The target is the addiction module toxin RelE: MIEYSDNFLKEAKKLSKKYKLLKTDLKQAVNEILDNQDLGVYLGCDLYKKRVKNSSIPTGKSGGFRIIIYKQVEEKIILISIYSKNDKESLTDEELSELVNLHFNK

The starting binder is a nanobody, numbered sequentially along its chain: EVQLLESGGGEVQPGGSLRLSCAASGFTLNHYDMSWYRQAPGKQREWVSVITLLGITDYAESVKGRFTISRDNAKNTLYLQMSSLRAEDTAVYYCAKERGIQTDYTDETVEYWGQGTLVTVKP

In silico complex, binder last:
Amino acid sequence: MIEYSDNFLKEAKKLSKKYKLLKTDLKQAVNEILDNQDLGVYLGCDLYKKRVKNSSIPTGKSGGFRIIIYKQVEEKIILISIYSKNDKESLTDEELSELVNLHFNK
Amino acid sequence: EVQLLESGGGEVQPGGSLRLSCAASGFTLNHYDMSWYRQAPGKQREWVSVITLLGITDYAESVKGRFTISRDNAKNTLYLQMSSLRAEDTAVYYCAKERGIQTDYTDETVEYWGQGTLVTVKP
């Protein structure tokens, strides 16, 4: 049902060294996607940005996660990127296109 | 189609070692949580160990320090190195592909099971 790009897994492994509860946060996010079809905000071009709570930081602190999701109608859901708001504000359209292309041009 | 093919089971004396292997096909093994479970005669199947898609390992308390889970992504193969084996480790051992991302591991979290390999620790 859900596929994970190599880039997503690389970024998630890096984040998990800093944020020890990342796996719990990812499980919640994946359940929301699968059970409730909650992909977050549509960005165009089959891309979505989902806000994910960062349970490893104190309540009220900035640093929640963002997951970039690629989904065409009736296709698999692909997690393309994950980042913390502490590390970047957003991805540009060029960065998003590159990440999608890297996944499909392996 | 997904296939999980276990091997490496057999008879061993207490204190001995075995390495179980699980060759996976039909999916990329390191994109999923992969677990070992076991079922002793007359008991319910129980979780033994996991290596998560993030590479983090965890173990049931009964095997911690004696068993090591690992994987070889080039061979798409999961392993369980068992050492200091005891009579209570006698069981059929199952390789398991977990559905999605999990934080608890039960029969209900497993998407695909292998057929199992028997480990017998003789008294």
């Amino acid at each position: 049902m859900i596929e994970y790009s190599d880039n997503f897994l690389k970024e998630a492994k890096k984040l998990s060294k800093k944020y020890k509860l990342l796996k719990t946060d990812l499980k919640q996010a994946v359940n929301e996607i699968l059970d409730n079809q909650d992909l977050g905000v549509y960005l165009g071009c089959d891309l979505y940005k989902k806000r994910v709570k960062n349970s490893s930081i104190p309540t009220g602190k900035s640093g929640g996660f963002r997951i970039i999701i690629y989904k065409q109608v009736e296709e698999k859901i692909i997690l393309i990127s994950i980042y913390s708001k502490n590390d970047k504000e957003s991805l540009t359209d060029e960065e998003l296109s590159e990440l999608v292309n890297l996944h499909f041009n392996k | 189609e997904v296939q999980l093919l276990e091997s490496g089971g057999g008879e061993v004396q207490p204190g001995g070692s075995l390495r179980l292997s699980c060759a996976a096909s039909g999916f990329t093994l390191n994109h999923y949580d992969m677990s070992w479970y076991r079922q002793a005669p007359g008991k319910q199947r129980e979780w033994v160990s996991v290596i998560t898609l993030l590479g983090i390992t965890d173990y049931a308390e009964s095997v911690k320090g004696r068993f090591t889970i690992s994987r070889d992504n080039a061979k798409n193969t999961l392993y369980l190195q068992m050492s200091s084996l005891r009579a209570e480790d006698t069981a059929v051992y199952y390789c398991a592909k977990e559905r999605g991302i999990q934080t608890d591991y039960t029969d209900e979290t497993v998407e695909y099971w292998g057929q199992g390999t028997l480990v017998t620790v003789k008294p």

All structures and binding effects here come from computation rather than measurement.

Q: Is L53F, in the binder's CDR2, predicted to help or harm binding?

A: It harms predicted binding. Leu53 rests against the target's Tyr4 and Leu9, where a phenyl ring may be too bulky, though the variant cannot be placed reliably. The start remains the working design.

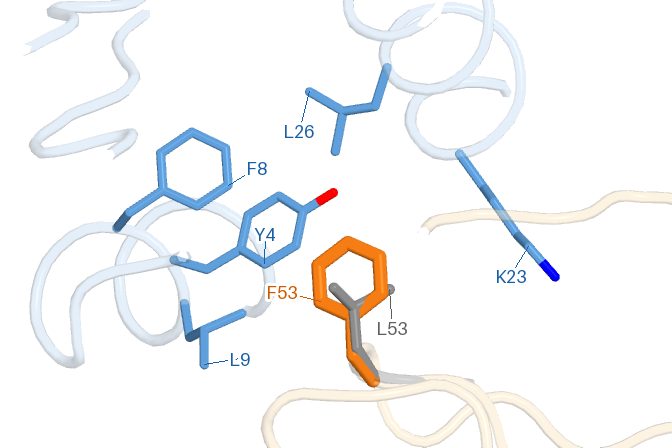
L53F near target Tyr4, Phe8, Leu9, Lys23 and Leu26, with the old side chain gray, the new one orange and target residues blue. Each close-up shows one of several predicted models, with close polar atoms joined by dashes; the discussion ignores those that don't recur across predictions.

Q: Do I101Q and T103D, in CDR3, leave modelled binding better or worse?

A: Worse. Ile101 lies against target Tyr4, Lys23, Leu26 and Lys27, while Thr103 hydrogen-bonds to Lys27. Losing nonpolar contact may be the cost, but the variant's position is uncertain and neither substitution is tested alone.

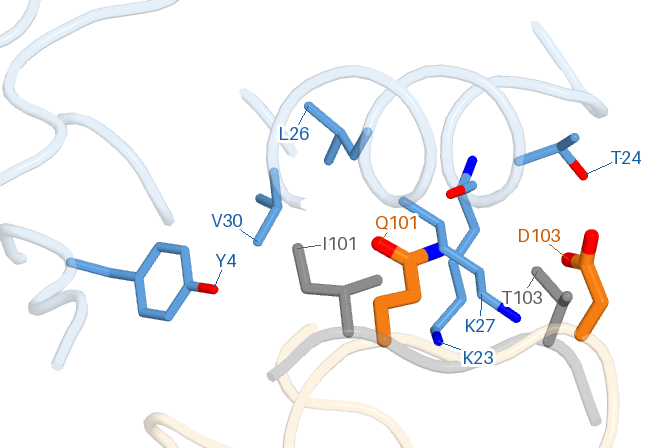
I101Q and T103D overlaid on the earlier pose, with target Tyr4, Lys23, Thr24, Leu26, Lys27 and Val30.

Q: Is the Q102D variant predicted to bind more tightly or more loosely than the working design?

A: More loosely. Gln102 makes a backbone hydrogen bond with target Lys23. Aspartate could in principle keep that bond, and with no dependable model of the variant, the contacts leave the loss unexplained.

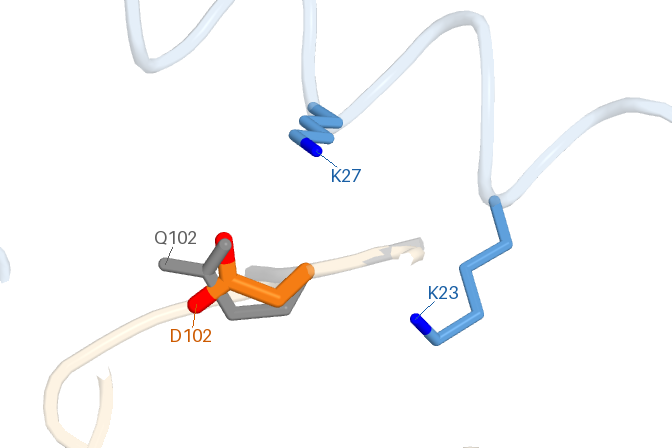
Q102D beside target Lys23 and Lys27.

Q: Should I expect N30R and H31F, in CDR1, to leave binding intact or change it?

A: Expect a change for the better. Asn30 only grazes target Leu9, whereas Arg30 settles against it and forms a salt bridge with Asp6. Phe31 trades histidine's Asp6 hydrogen bond and Leu9 contact for packing against target Glu3 and Tyr4. Elsewhere, binder Ile101 loses target Tyr4, and Thr103 its hydrogen bond to Lys27. Charge pairing and aromatic packing plausibly outweigh those losses, though the credit cannot be divided. Both substitutions enter the working design.

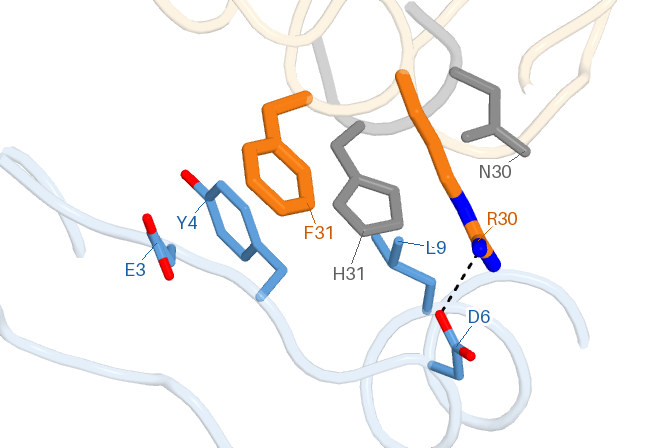
N30R and H31F with target Glu3, Tyr4, Asp6 and Leu9.

Q: Does R30I compromise predicted recognition of the target?

A: Yes, severely. The variant finds no convincing placement. Isoleucine might still touch target Leu9 but cannot pair with Asp6, which suggests that arginine's salt bridge matters.

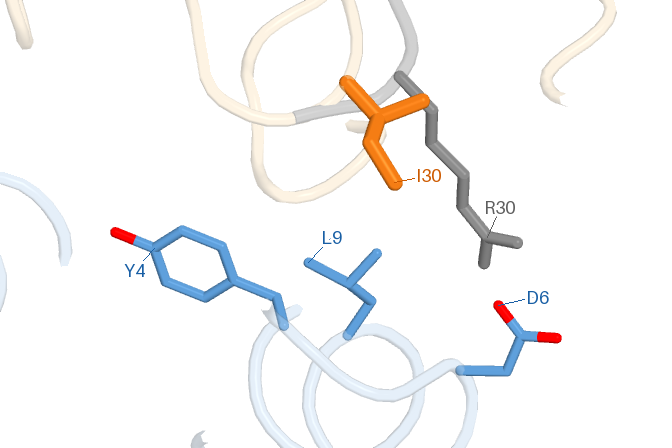
R30I near target Tyr4, Asp6 and Leu9.

Q: Do F31R and D104G help or harm computed binding?

A: They harm it greatly, leaving the binding mode unresolved. Phe31 lies against target Glu3 and Tyr4, while Asp104 has no lasting target contact. Removing the ring may cost packing, and glycine may loosen CDR3.

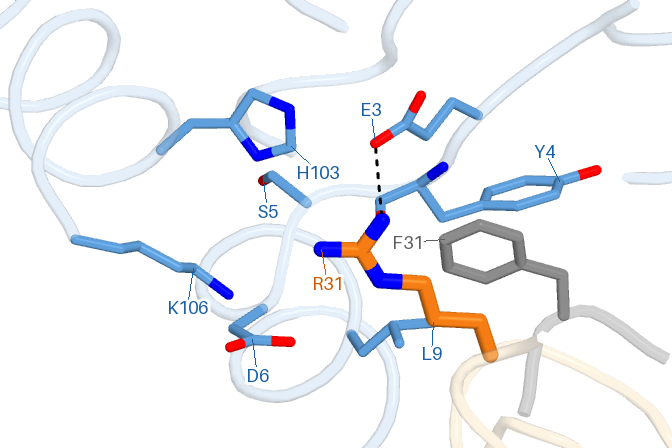
F31R among target Glu3, Tyr4, Ser5, Asp6, Leu9, His103 and Lys106.

Q: Does Y105Q leave predicted binding better or worse?

A: Far worse. Tyr105, in CDR3, hydrogen-bonds to target Lys23. The shorter, more flexible glutamine may fail to reach it, although no reliable structure confirms this.

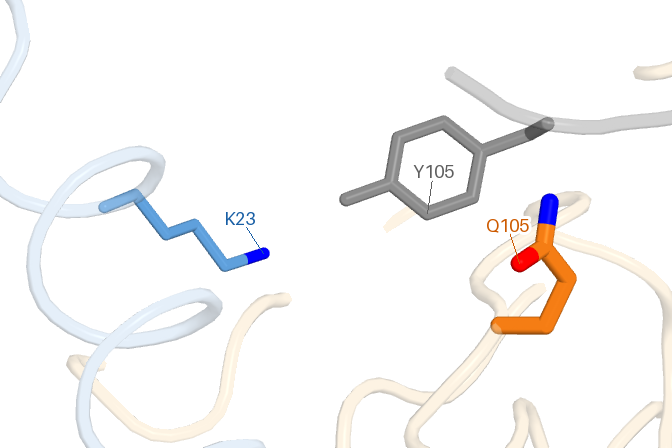
Y105Q overlaid on the earlier pose, with target Lys23.

Q: With R30T and L54N, is the binder expected to hold on more tightly or more loosely?

A: Much more loosely, and in no clear orientation. Threonine cannot reproduce Arg30's salt bridge to target Asp6, and polar asparagine probably replaces Leu54 poorly against target Ala12 and Lys13.

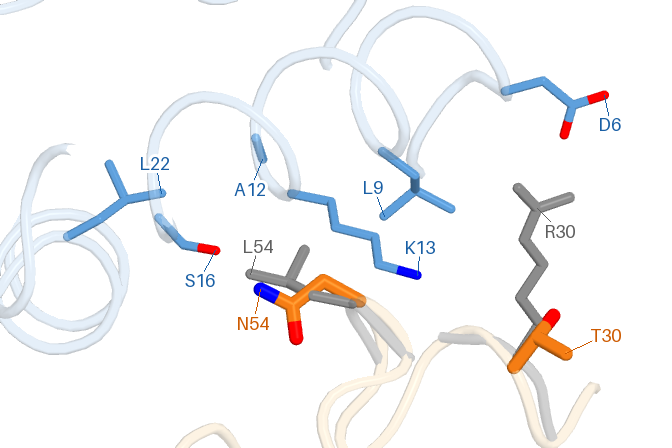
R30T and L54N overlaid on the earlier pose, with target Asp6, Leu9, Ala12, Lys13, Ser16 and Leu22.

Q: Should I expect F31I and T103Q to preserve binding or change it?

A: Expect a large change for the worse. Thr103 only brushes target Thr24 and Lys27, so suspicion falls on losing Phe31's flat ring against Glu3 and Tyr4. A paired step without a trustworthy structure cannot settle that.

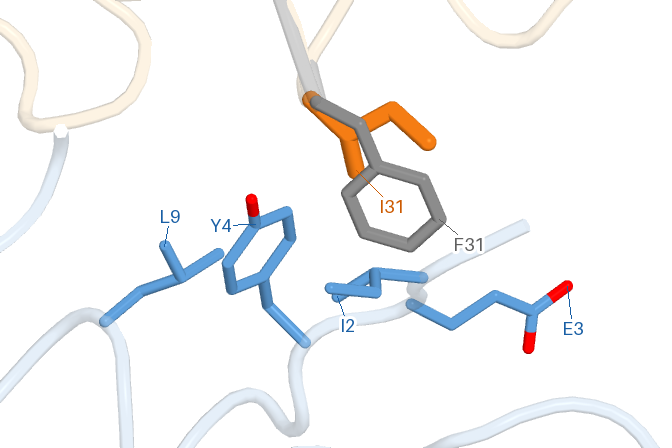
F31I overlaid on the earlier pose, with target Ile2, Glu3, Tyr4 and Leu9.

Q: Do R30K and Y105Q compromise modelled recognition?

A: Yes, badly, and the complex is poorly defined. Lysine keeps the charge that pairs with target Asp6, but the tyrosine that bonds to Lys23 is gone. Y105Q is already very damaging alone, so this step says little about lysine.

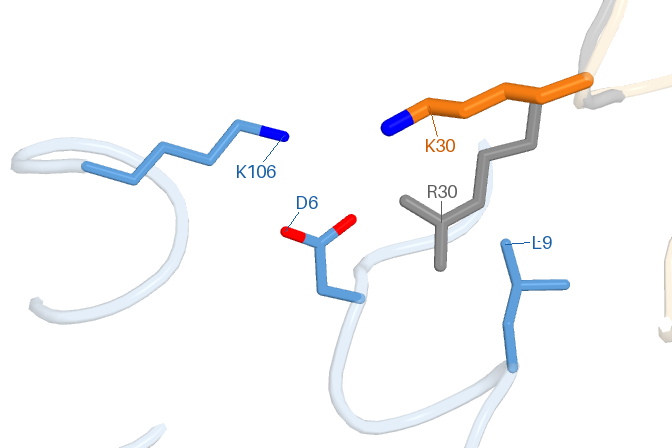
R30K overlaid on the earlier pose, with target Asp6, Leu9 and Lys106.

Q: Are F31E and I56P predicted to help or harm binding?

A: To harm it greatly. No credible arrangement emerges. Glutamate replaces the ring beside target Glu3 and Tyr4 with a charge that Glu3 may repel. Ile56 hardly reaches target Ser16, but proline could distort CDR2.

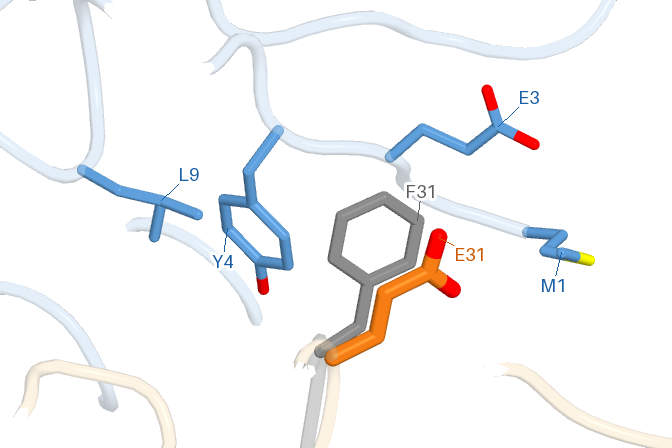
F31E overlaid on the earlier pose, with target Met1, Glu3, Tyr4 and Leu9.

Q: Do I56Q and I101Y leave computed binding better or worse?

A: Far worse. Ile56 merely skims target Ser16, whereas Ile101 nestles against Lys23, Leu26 and Lys27. Tyrosine may be too large there, though the variant's geometry is uncertain and either substitution could contribute.

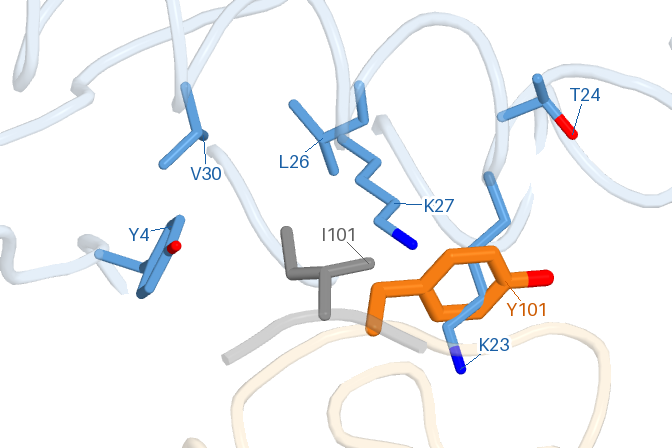
I101Y overlaid on the earlier pose, with target Tyr4, Lys23, Thr24, Leu26, Lys27 and Val30.

Q: Is the variant with L53V and Y105W predicted to bind more tightly or more loosely?

A: Far more loosely, with no settled placement. Valine may fall short of Leu53's target partners, Tyr4 and Leu9, and tryptophan lacks the hydroxyl that probably links Tyr105 to target Lys23.

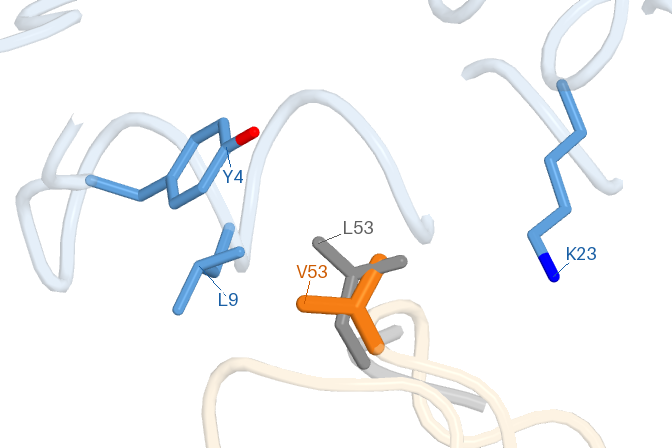
L53V overlaid on the earlier pose, with target Tyr4, Leu9 and Lys23.

Q: Should I expect T52D, in CDR2, to leave binding intact or change it?

A: Expect a large change for the better. Thr52 simply rests against target Lys23, whereas Asp52 forms a salt bridge with it, joining binder Asp33. CDR3 also gains target contacts: Ile101 reaches Val30, Gln102 hydrogen-bonds to Lys27, and Thr103 meets Lys23. Pairing the lysine's charge more fully probably seats the loops better. T52D joins the working design.

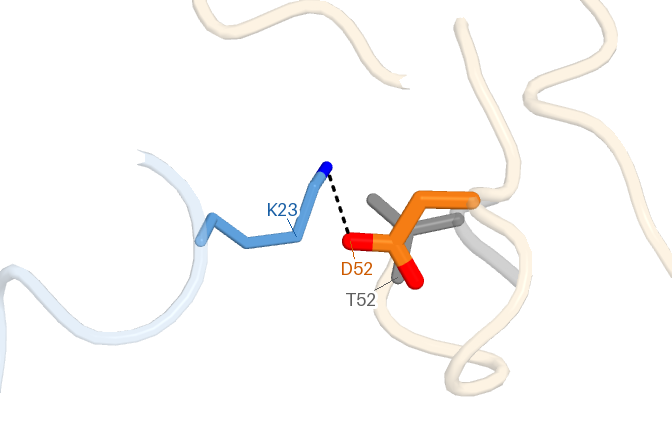
T52D beside target Lys23.

Q: Do F31R and I101V compromise predicted recognition?

A: Yes, it suffers. Arg31 exchanges the ring's packing for salt bridges with target Glu3 and Asp6 and contact with Leu9, but approaches the positive Lys106. Val101 keeps isoleucine's partners. Binder Tyr32 gains target Ile2 and Tyr4, Arg30 loses Leu9, and the hydrogen bond to Lys27 passes from binder Gln102 to Thr103. Repulsion and poorer packing may outweigh the new bonds.

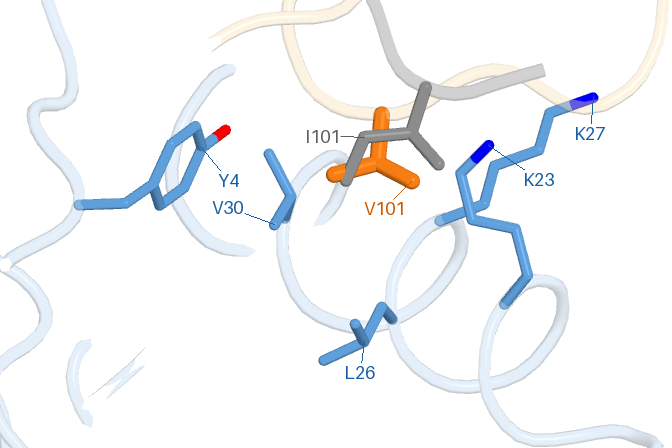
I101V among target Tyr4, Lys23, Leu26, Lys27 and Val30.

Q: Do R30Y and F31Y help or harm modelled binding?

A: They harm it. Tyr30 keeps contact with target Leu9 but forfeits the Asp6 salt bridge. Tyr31 leaves target Glu3 and Tyr4 to touch Leu9 and hydrogen-bond with Asp6 and Lys106. Binder Ile101 regains target Tyr4, while Gln102 loses its bond to Lys27. The new hydrogen bonds apparently do not repay what is lost.

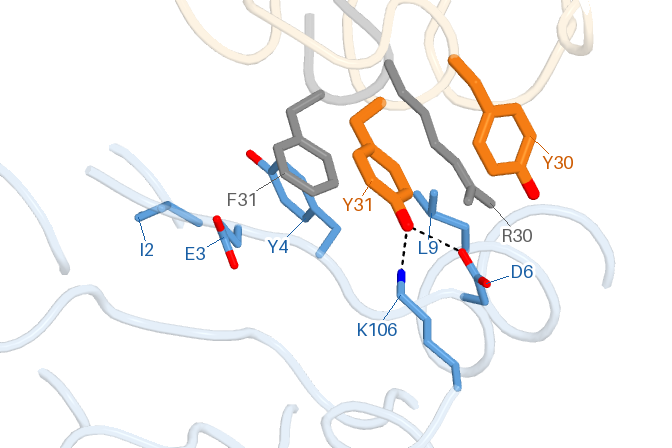
R30Y and F31Y with target Ile2, Glu3, Tyr4, Asp6, Leu9 and Lys106.

The best design overall carries N30R, H31F and T52D. It is predicted to bind far better than the start, with moderate confidence in its interface.

Its sequence is: EVQLLESGGGEVQPGGSLRLSCAASGFTLRFYDMSWYRQAPGKQREWVSVIDLLGITDYAESVKGRFTISRDNAKNTLYLQMSSLRAEDTAVYYCAKERGIQTDYTDETVEYWGQGTLVTVKP

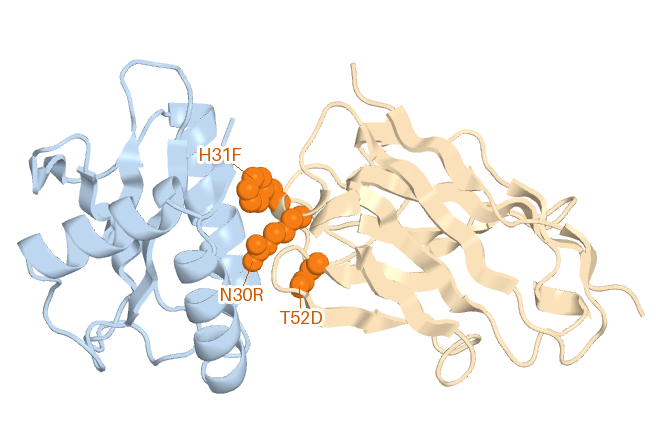
The final complex, with the target pale blue, the binder pale orange and side chains that differ from the start as orange spheres.

Against RelE, the predictions favor surrounding target Lys23 with acidic and hydrogen-bonding partners: binder Asp33, Asp52 and Tyr105. In CDR1 they favor Arg30, long and positive, opposite target Asp6, together with aromatic Phe31 against Glu3 and Tyr4.

Medium-sized aliphatic side chains supply much of the remaining packing: binder Leu53 against target Tyr4 and Leu9, Leu54 against Ala12 and Lys13, and Ile101 along the helix from Lys23 to Val30, where binder Gln102 adds hydrogen bonds.

The substitutions to avoid on direct evidence are R30I, L53F, Q102D and Y105Q. Paired steps also argue, less firmly, against replacing binder Phe31, Leu54 or Ile101. Charge needs precise placement: near the same target lysine, aspartate improves predicted binding at position 52 and weakens it at 102.